# Swapping side chains on a minibinder for the helicase DBP9

The starting design was a 66-residue minibinder that laid two helices against the ATP-binding domain of DBP9, an ATP-dependent RNA helicase from Scheffersomyces stipitis. All the structures and outcomes here were predicted by a model, and none was measured in an experiment.

Target sequence: PLALEEKRDIIAKASTGSGKTGAYVIPIIHNLLTDAEVESGNHHIKSIILVPTRELSNQVLQFVEKLLVYSNNRINAINLSANLSDQVVNSLLMNKPEIIISTPAKLIQVLEKNANKDLIDLSTVRNLTIDEVDLVLSYGYLEDLQKLETYLPIKKNLQTFLMSATVNDDLNDLKTRFCSRPAIL

Starting binder: DNLEAMSKKQLREALFYDVEALLETADDFREEIKKNGPDSELSRRYAARMQALITRIVRIIQLLAN

Here is the predicted structure of the unmutated complex.
């Protein structure tokens, strides 16, 4: 119980398997199930999961949705990288889903399109996860991540999970930007 | 079953198997809800098992982070 209240950043060097996805999805869901706002039915965006491809965003959503059967409809997740019209995206975001899954570029596109409408409030986010970090960076998403930082709470109020097959200088940059006290698994 | 006595290698192995067990339990829970509703005795047992597995997995991750 006390250890659960210290929501530490995690950097995990792992490449494949449901154990890797479970390592970040399950803590995210656990924290939501114990969140007082979620228990009271107050919806806020709480968690962002960034992935490099639409295919992985669908797979992560499927994993999350299997576990949400336990939530009794108190936790909603959406995949912004699905092929959705702007009108559908805006409708889903108005419901303040607790979990957003997206590529970095799609999330920034949505945020920039809605800057004047105040549709999206990321000040409530408490967890940022970047899966396949090395692939995210190789696809050129670093600029999108830098922009996203300006929308998020300060890093001392944020728990960040970085999942990467390799450790390199660009991963250290993300560690510096998004992590306060990372544990390396 | 004493997680705190396990090595990091044992914890990683336990994490893998517990995540798979959780996914299987979630599938069984969804099937039972479809057949007999969320309040059947078996549905409640699956929900309790999912809760136990989630708590255990979070503890494993905390121990690996130390």
């Amino acid at each position: 119980p006390l250890a659960l209240e210290e929501k530490r950043d995690i950097i995990a060097k792992a490449s494949t398997g449901s154990g890797k996805t479970g390592a970040y999805v399950i803590p995210i869901i656990h924290n939501l199930l114990t969140d007082a706002e979620v228990e009271s039915g107050n919806h806020h965006i709480k968690s962002i999961i960034l992935v490099p491809t639409r295919e992985l965003s669908n797979q992560v959503l499927q994993f999350v949705e299997k576990l949400l059967v336990y939530s009794n409809n108190r936790i909603n997740a959406i995949n912004l990288s699905a092929n959705l019209s702007d009108q559908v995206v805006n409708s889903l975001l108005m419901n303040k889903p607790e979990i957003i899954i997206s590529t970095p570029a799609k999330l920034i596109q949505v945020l920039e399109k809605n800057a004047n409408k105040d549709l999206i409030d990321l000040s409530t986010v408490r967890n940022l996860t970047i899966d396949e970090v090395d692939l995210v960076l190789s696809y050129g998403y670093l600029e999108d991540l830098q922009k996203l930082e300006t929308y998020l709470p300060i890093k001392k109020n944020l728990q960040t999970f970085l999942m990467s097959a390799t450790v390199n200088d660009d991963l250290n940059d993300l560690k510096t930007r998004f992590c306060s006290r990372p544990a390396i698994l | 079953d004493n997680l705190e006595a396990m090595s990091k290698k044992q914890l990683r192995e336990a994490l893998f198997y517990d995540v798979e067990a959780l996914l299987e339990t979630a599938d069984d829970f969804r099937e039972e809800i479809k057949k007999n509703g969320p309040d059947s005795e078996l549905s409640r047992r699956y929900a309790a098992r999912m809760q136990a597995l989630i708590t255990r997995i979070v503890r494993i991750i905390q121990l690996l982070a130390n």

On the binder's first helix, Val19, Leu22 and Leu23 covered a greasy patch around the target's Ile26, Phe63 and Leu67. Binder Glu20 hydrogen-bonded to target Ser18, and binder Asp27 formed a salt bridge with target Lys66. The second helix ran from the target's Tyr70 past His30 to Pro27 and Ala23. A script chose the swaps, applying each trial to the running best.

## Trial 1: Ala26→Ile + Ile54→Met

Binder Ala26 lay just within reach of the target's Lys66, Leu67 and Val69, while binder Ile54 rested on target His30 and Tyr70. The pair underperformed badly in silico and was dropped. No reliable bound arrangement emerged, so there were no new contacts to read. A branched isoleucine may have been too bulky for the alanine's space, but this trial could not separate the two swaps.

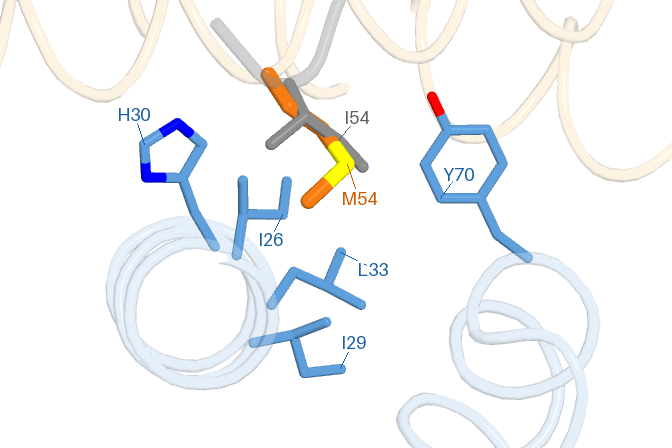
Ile54→Met, with the old side chain in gray, the new one in orange, and target residues including Ile26, His30 and Tyr70 in blue. Each close-up shows one of several predicted models, with close polar atoms joined by dashes; some don't hold up in repeat predictions, and the text doesn't count them.

## Trial 2: Phe29→Ile + Ile57→Ala

The binder's Phe29 touched target Val69, and its Ile57 touched target Ile26. With both made smaller, the modelled interaction got weaker, and the starting design stayed. Each new residue kept its partner, but binder Val19 lost target Gly22 and Ile26, and binder Gln51 stopped packing against target Tyr70. Less buried hydrophobic surface is a plausible cause.

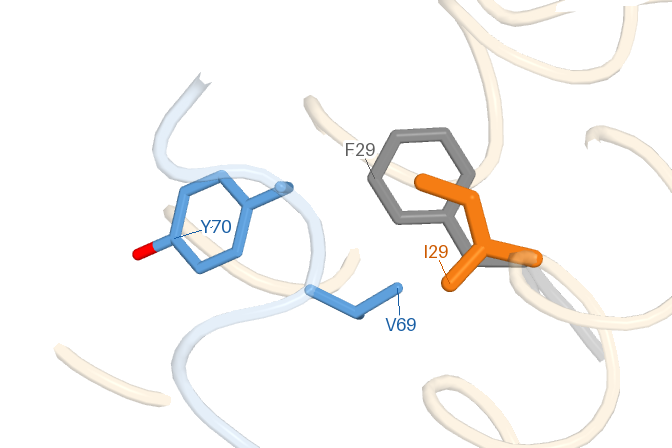
Phe29→Ile beside the target's Val69 and Tyr70.

## Trial 3: Val19→Gln + Ala65→Trp

Binder Val19 sat against target Gly22, Ile26 and Phe63. Ala65, near the binder's end, grazed target Arg8, Ala183 and Leu185. Together the swaps were expected to hurt, and neither was kept.

The tryptophan spread over those three residues and others nearby. The glutamine hydrogen-bonded to the backbone of target Gly19 but left Phe63, and binder Glu20 lost its bond to target Ser18. Burying a polar amide may have cost more than the new contacts returned, though either swap could have been responsible.

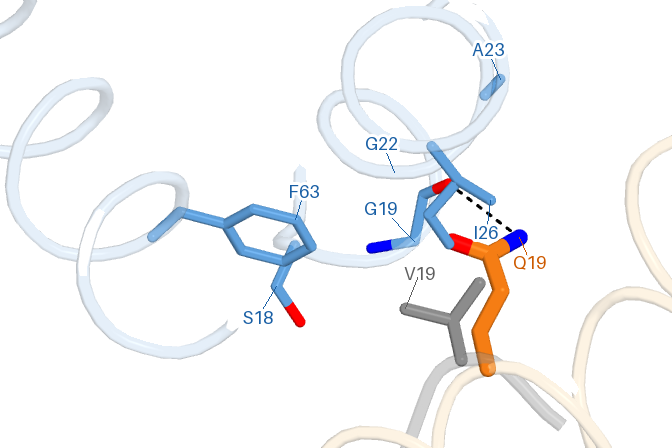
Val19→Gln among target residues including Gly19, Gly22, Ile26 and Phe63.

## Trial 4: Arg12→Leu + Leu23→Met

On the binder's first helix, Arg12 only brushed target Leu185, while Leu23 leaned on target Phe63. The prediction hardly moved, so the starting design remained the running best. Leu12 found no lasting partner, and Met23 reached target Lys66 and Leu67 as well as Phe63. Losses elsewhere, including binder Glu20's hydrogen bond, may have cancelled that gain.

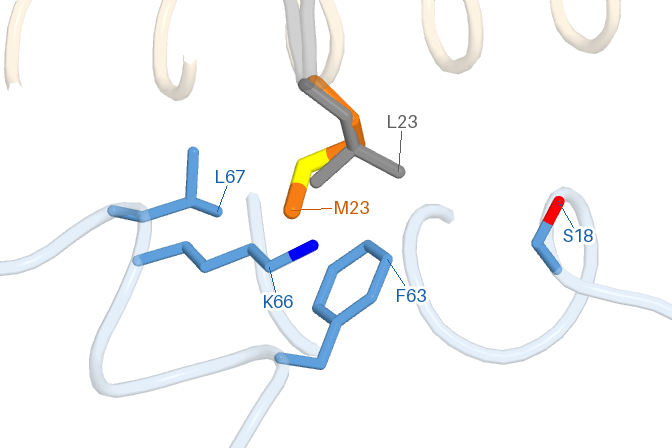
Leu23→Met with the target's Ser18, Phe63, Lys66 and Leu67.

## Trial 5: Leu22→Gln

Binder Leu22 lay against two hydrophobic target residues, Ile26 and Leu67. Glutamine made the modelled interaction much weaker and was discarded. The binder could no longer be placed with confidence. Since the two side chains are similar in size, polarity was the likely problem: an amide sheds water on burial, and these neighbours offer no side-chain hydrogen bonds in return.

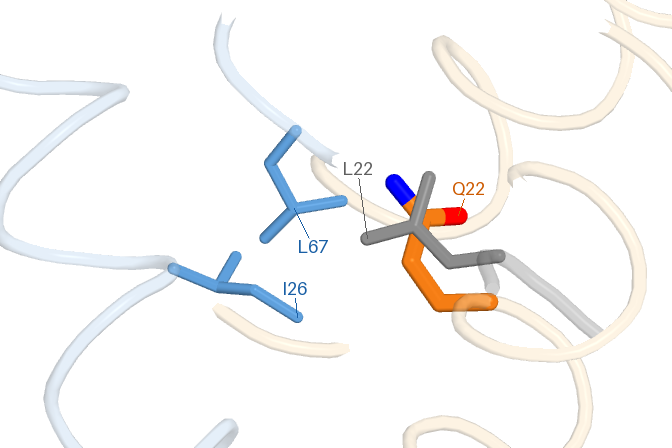
Leu22→Gln next to the target's Ile26 and Leu67.

## Trial 6: Ala65→Ser

This swap added a hydroxyl to binder Ala65, at the fringe of target Arg8, Ala183 and Leu185. It underperformed in silico, and alanine stayed. Serine made only marginal contact with the same residues and with target Ile10, so the contacts did not explain the result. Serine's lower preference for helices may have contributed.

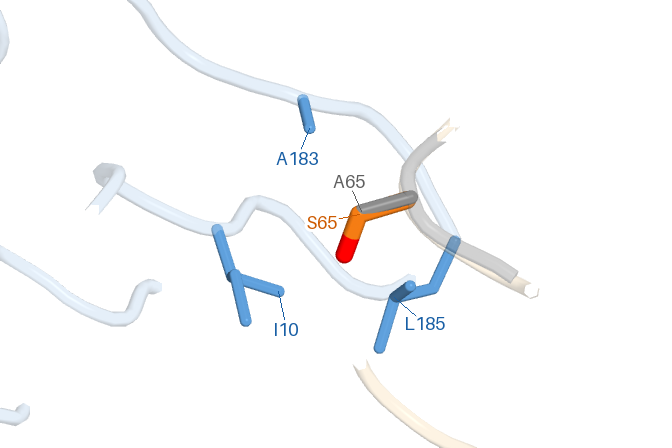
Ala65→Ser near the target's Ile10, Ala183 and Leu185.

## Trial 7: Leu15→Phe

Leu15, on the binder's first helix, scarcely reached target Ala23. Phenylalanine outperformed it in silico, giving a new running best. The ring settled against target Gly19 and Ala23, and binder Phe16 also met Gly19, although binder Val19 lost target Gly22 and Phe63. Glycine and alanine leave a helix surface open, and a broad ring probably covered it better than leucine could.

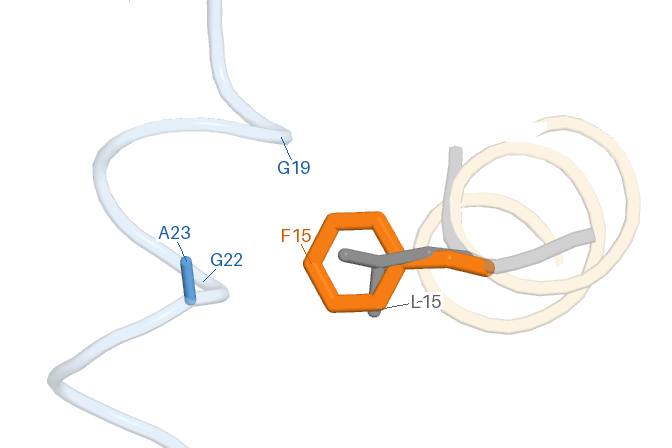
Leu15→Phe alongside the target's Gly19, Gly22 and Ala23.

## Trial 8: Val58→Gln

In the design now carrying Phe15, Val58 on the second helix rested against target His30. Glutamine there was expected to hurt a great deal and was not adopted. It kept His30 and added target Pro27, so the trouble was not an obvious loss of contact. More likely, a flexible polar side chain suited this spot less well than a compact hydrophobic one.

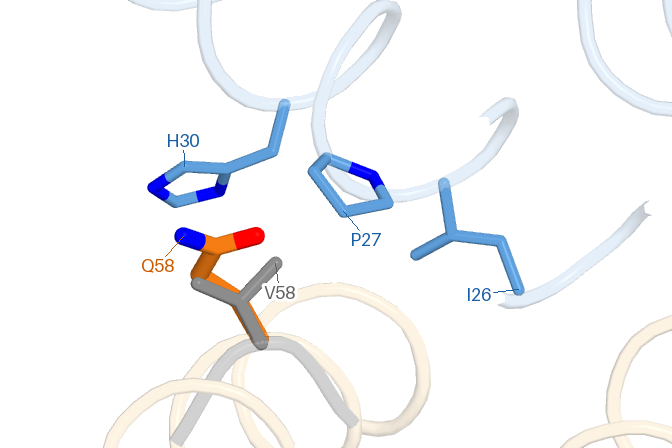
Val58→Gln with the target's Ile26, Pro27 and His30.

## Trial 9: Leu22→Ile + Thr55→Ile

The binder's Leu22 bridged target Ile26 and Leu67, and its Thr55 skimmed target His30. The computed result was essentially a tie, leaving the running best unchanged. Ile22 held Leu67 but let go of Ile26, while Ile55 picked up target Leu2. A small loss and a small gain may have balanced. In this pairing, at least, position 22 tolerated another hydrophobic shape.

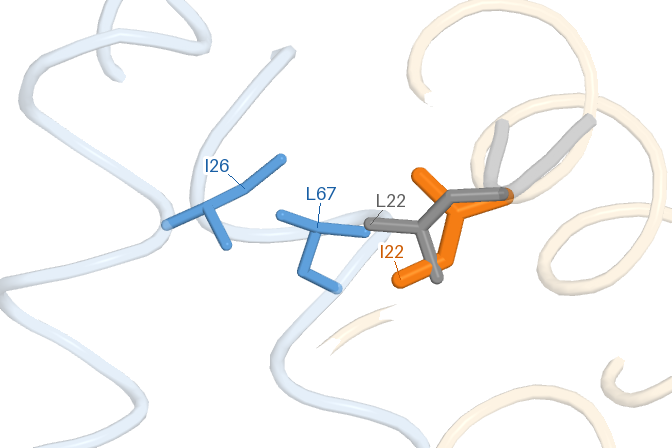
Leu22→Ile beside the target's Ile26 and Leu67.

## Trial 10: Phe16→Leu + Ile54→Met

Binder Phe16 lay on target Gly19, and binder Ile54 now contacted target Ile26, His30 and Tyr70. The modelled interaction got stronger, and both swaps were carried forward.

Met54 kept those partners and extended to target Ile29. Leu16 eased away from Gly19, while binder Val19 gained target Ser18. Methionine's longer, unbranched chain plausibly fitted the hollow better, though neither swap was tested alone. Its presence here also made Ala26→Ile the likelier culprit in the first trial.

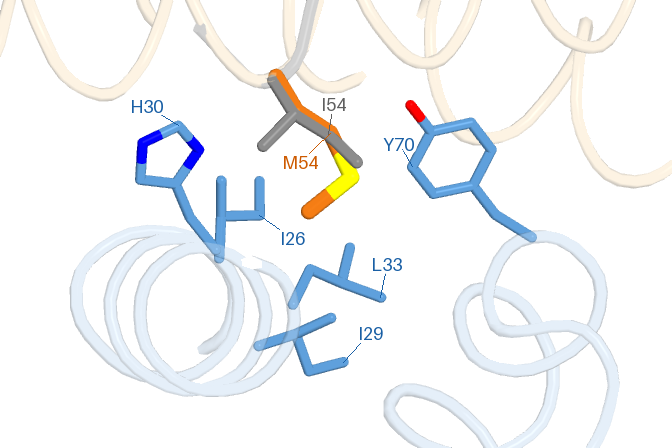
Ile54→Met amid the target's Ile26, Ile29, His30, Leu33 and Tyr70.

## Trial 11: Phe15→Val

Valine replaced the binder ring that covered target Gly19 and Ala23. The variant fell far short of the running best in silico, so Phe15 stayed. Val15 had no consistent contact with the target. Taken with the earlier leucine, this suggested that position 15 needed enough length and breadth to reach the target helix.

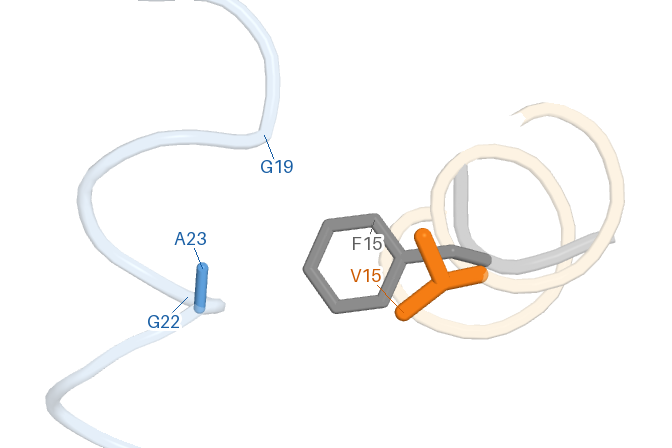
Phe15→Val opposite the target's Gly19, Gly22 and Ala23.

## Trial 12: Ala65→Asp

Binder Ala65, still in light contact with target Arg8, Ala183 and Leu185, was given a negative charge. The modelled interaction weakened sharply, and the swap was rejected. Yet aspartate formed a salt bridge with Arg8 and pressed against Ala183. Perhaps that bridge could not repay the cost of putting a charge beside nonpolar residues, or of aspartate's poor fit in a helix.

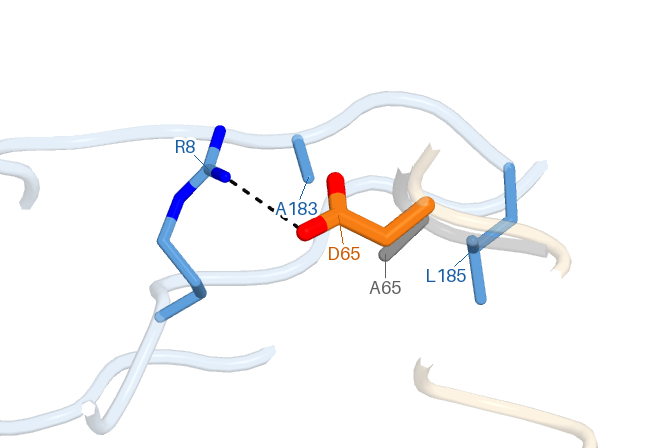
Ala65→Asp near the target's Arg8, Ala183 and Leu185.

## Trial 13: Phe29→Tyr

Here a hydroxyl was added to binder Phe29, whose ring touched target Val69. The swap was expected to help and joined the running best. Tyr29 kept Val69 and also reached target Tyr70, while binder Thr55 came to rest on target His30. Tyrosine probably suited this spot by preserving the aromatic packing while adding reach and a tip that tolerates water.

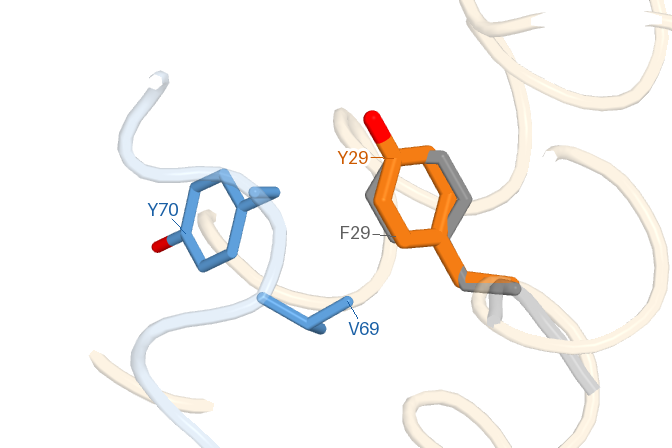
Phe29→Tyr with the target's Val69 and Tyr70.

## Trial 14: Val19→His

By this stage binder Val19 sat against target Ser18. Histidine underperformed in silico, and valine was retained. The new ring contacted target Gly19, Gly22 and Phe63. On the binder's other helix, Met54 lost a contact with target Leu33, and Thr55 traded packing for a hydrogen bond with target His30. A larger, more polar residue may have nudged the whole binder into a less favorable position.

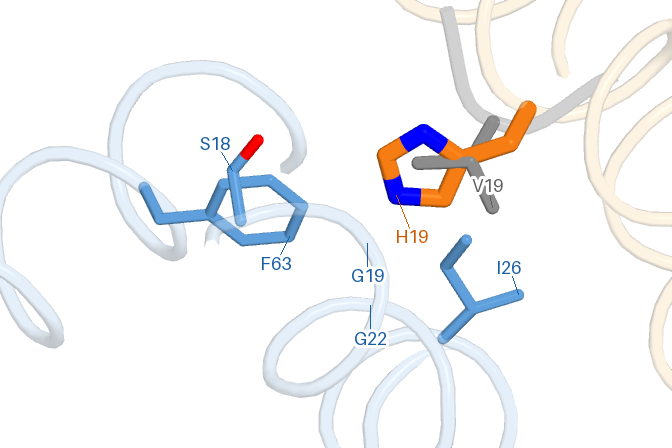
Val19→His among target residues including Ser18, Gly19, Gly22 and Phe63.

## Trial 15: Met50→Trp

Met50, on the binder's second helix, nestled against target Leu67, Val69 and Tyr70. Tryptophan was expected to hurt severely and was left out. It reached target Leu33 but gave up Val69. Binder Met54 lost target Leu33 and Tyr70, and binder Ala26 lost target Lys66. The rigid double ring seems to have crowded a site that two flexible methionines could share.

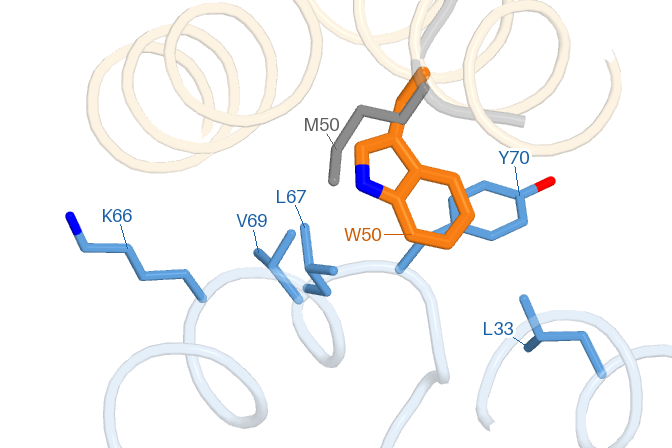
Met50→Trp with target residues including Leu33, Leu67, Val69 and Tyr70.

## The final design

The best design came from trial 13 and carried Leu15→Phe + Phe16→Leu + Phe29→Tyr + Ile54→Met. It far outperformed the starting design in silico, and its interface was predicted with confidence.

Final binder: DNLEAMSKKQLREAFLYDVEALLETADDYREEIKKNGPDSELSRRYAARMQALMTRIVRIIQLLAN

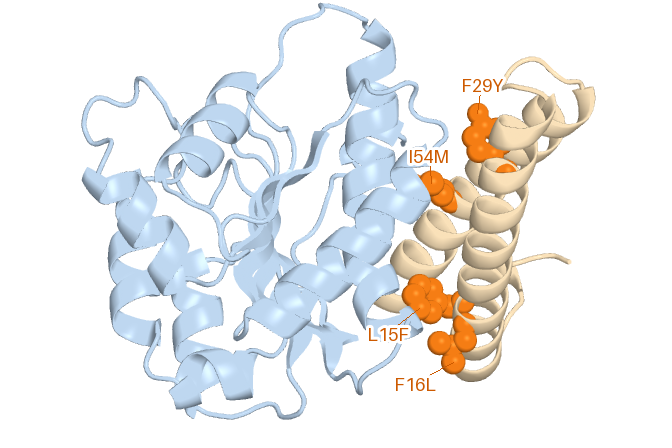
The whole final complex, with the target in pale blue, the binder in pale orange, and side chains that differ from the start as orange spheres.

## What this target wants from a binder

The predictions favored a mostly hydrophobic face, with each side chain sized to its site. Aromatic rings suited two positions on the binder's first helix: phenylalanine at 15, over target Gly19 and Ala23, and tyrosine at 29, against target Val69 and Tyr70. Between them, position 22 favored an aliphatic residue facing target Ile26 and Leu67. The salt bridge from binder Asp27 to target Lys66 persisted, though it was never tested.

On the second helix, the best model had flexible methionines at 50 and 54 around target Tyr70, the latter introduced together with Leu16. Compact Val58 met target His30, while the binder's Ile57 and Ile61 covered target Ile26, Ala23 and Pro27.

The predictions argued against glutamine at binder positions 22 and 58, a short side chain at 15, tryptophan at 50, larger polar residues at 19, and serine or aspartate at 65. Extra bulk at 26 was also suspect. Added contacts, even a salt bridge, did not by themselves make the predicted binding stronger.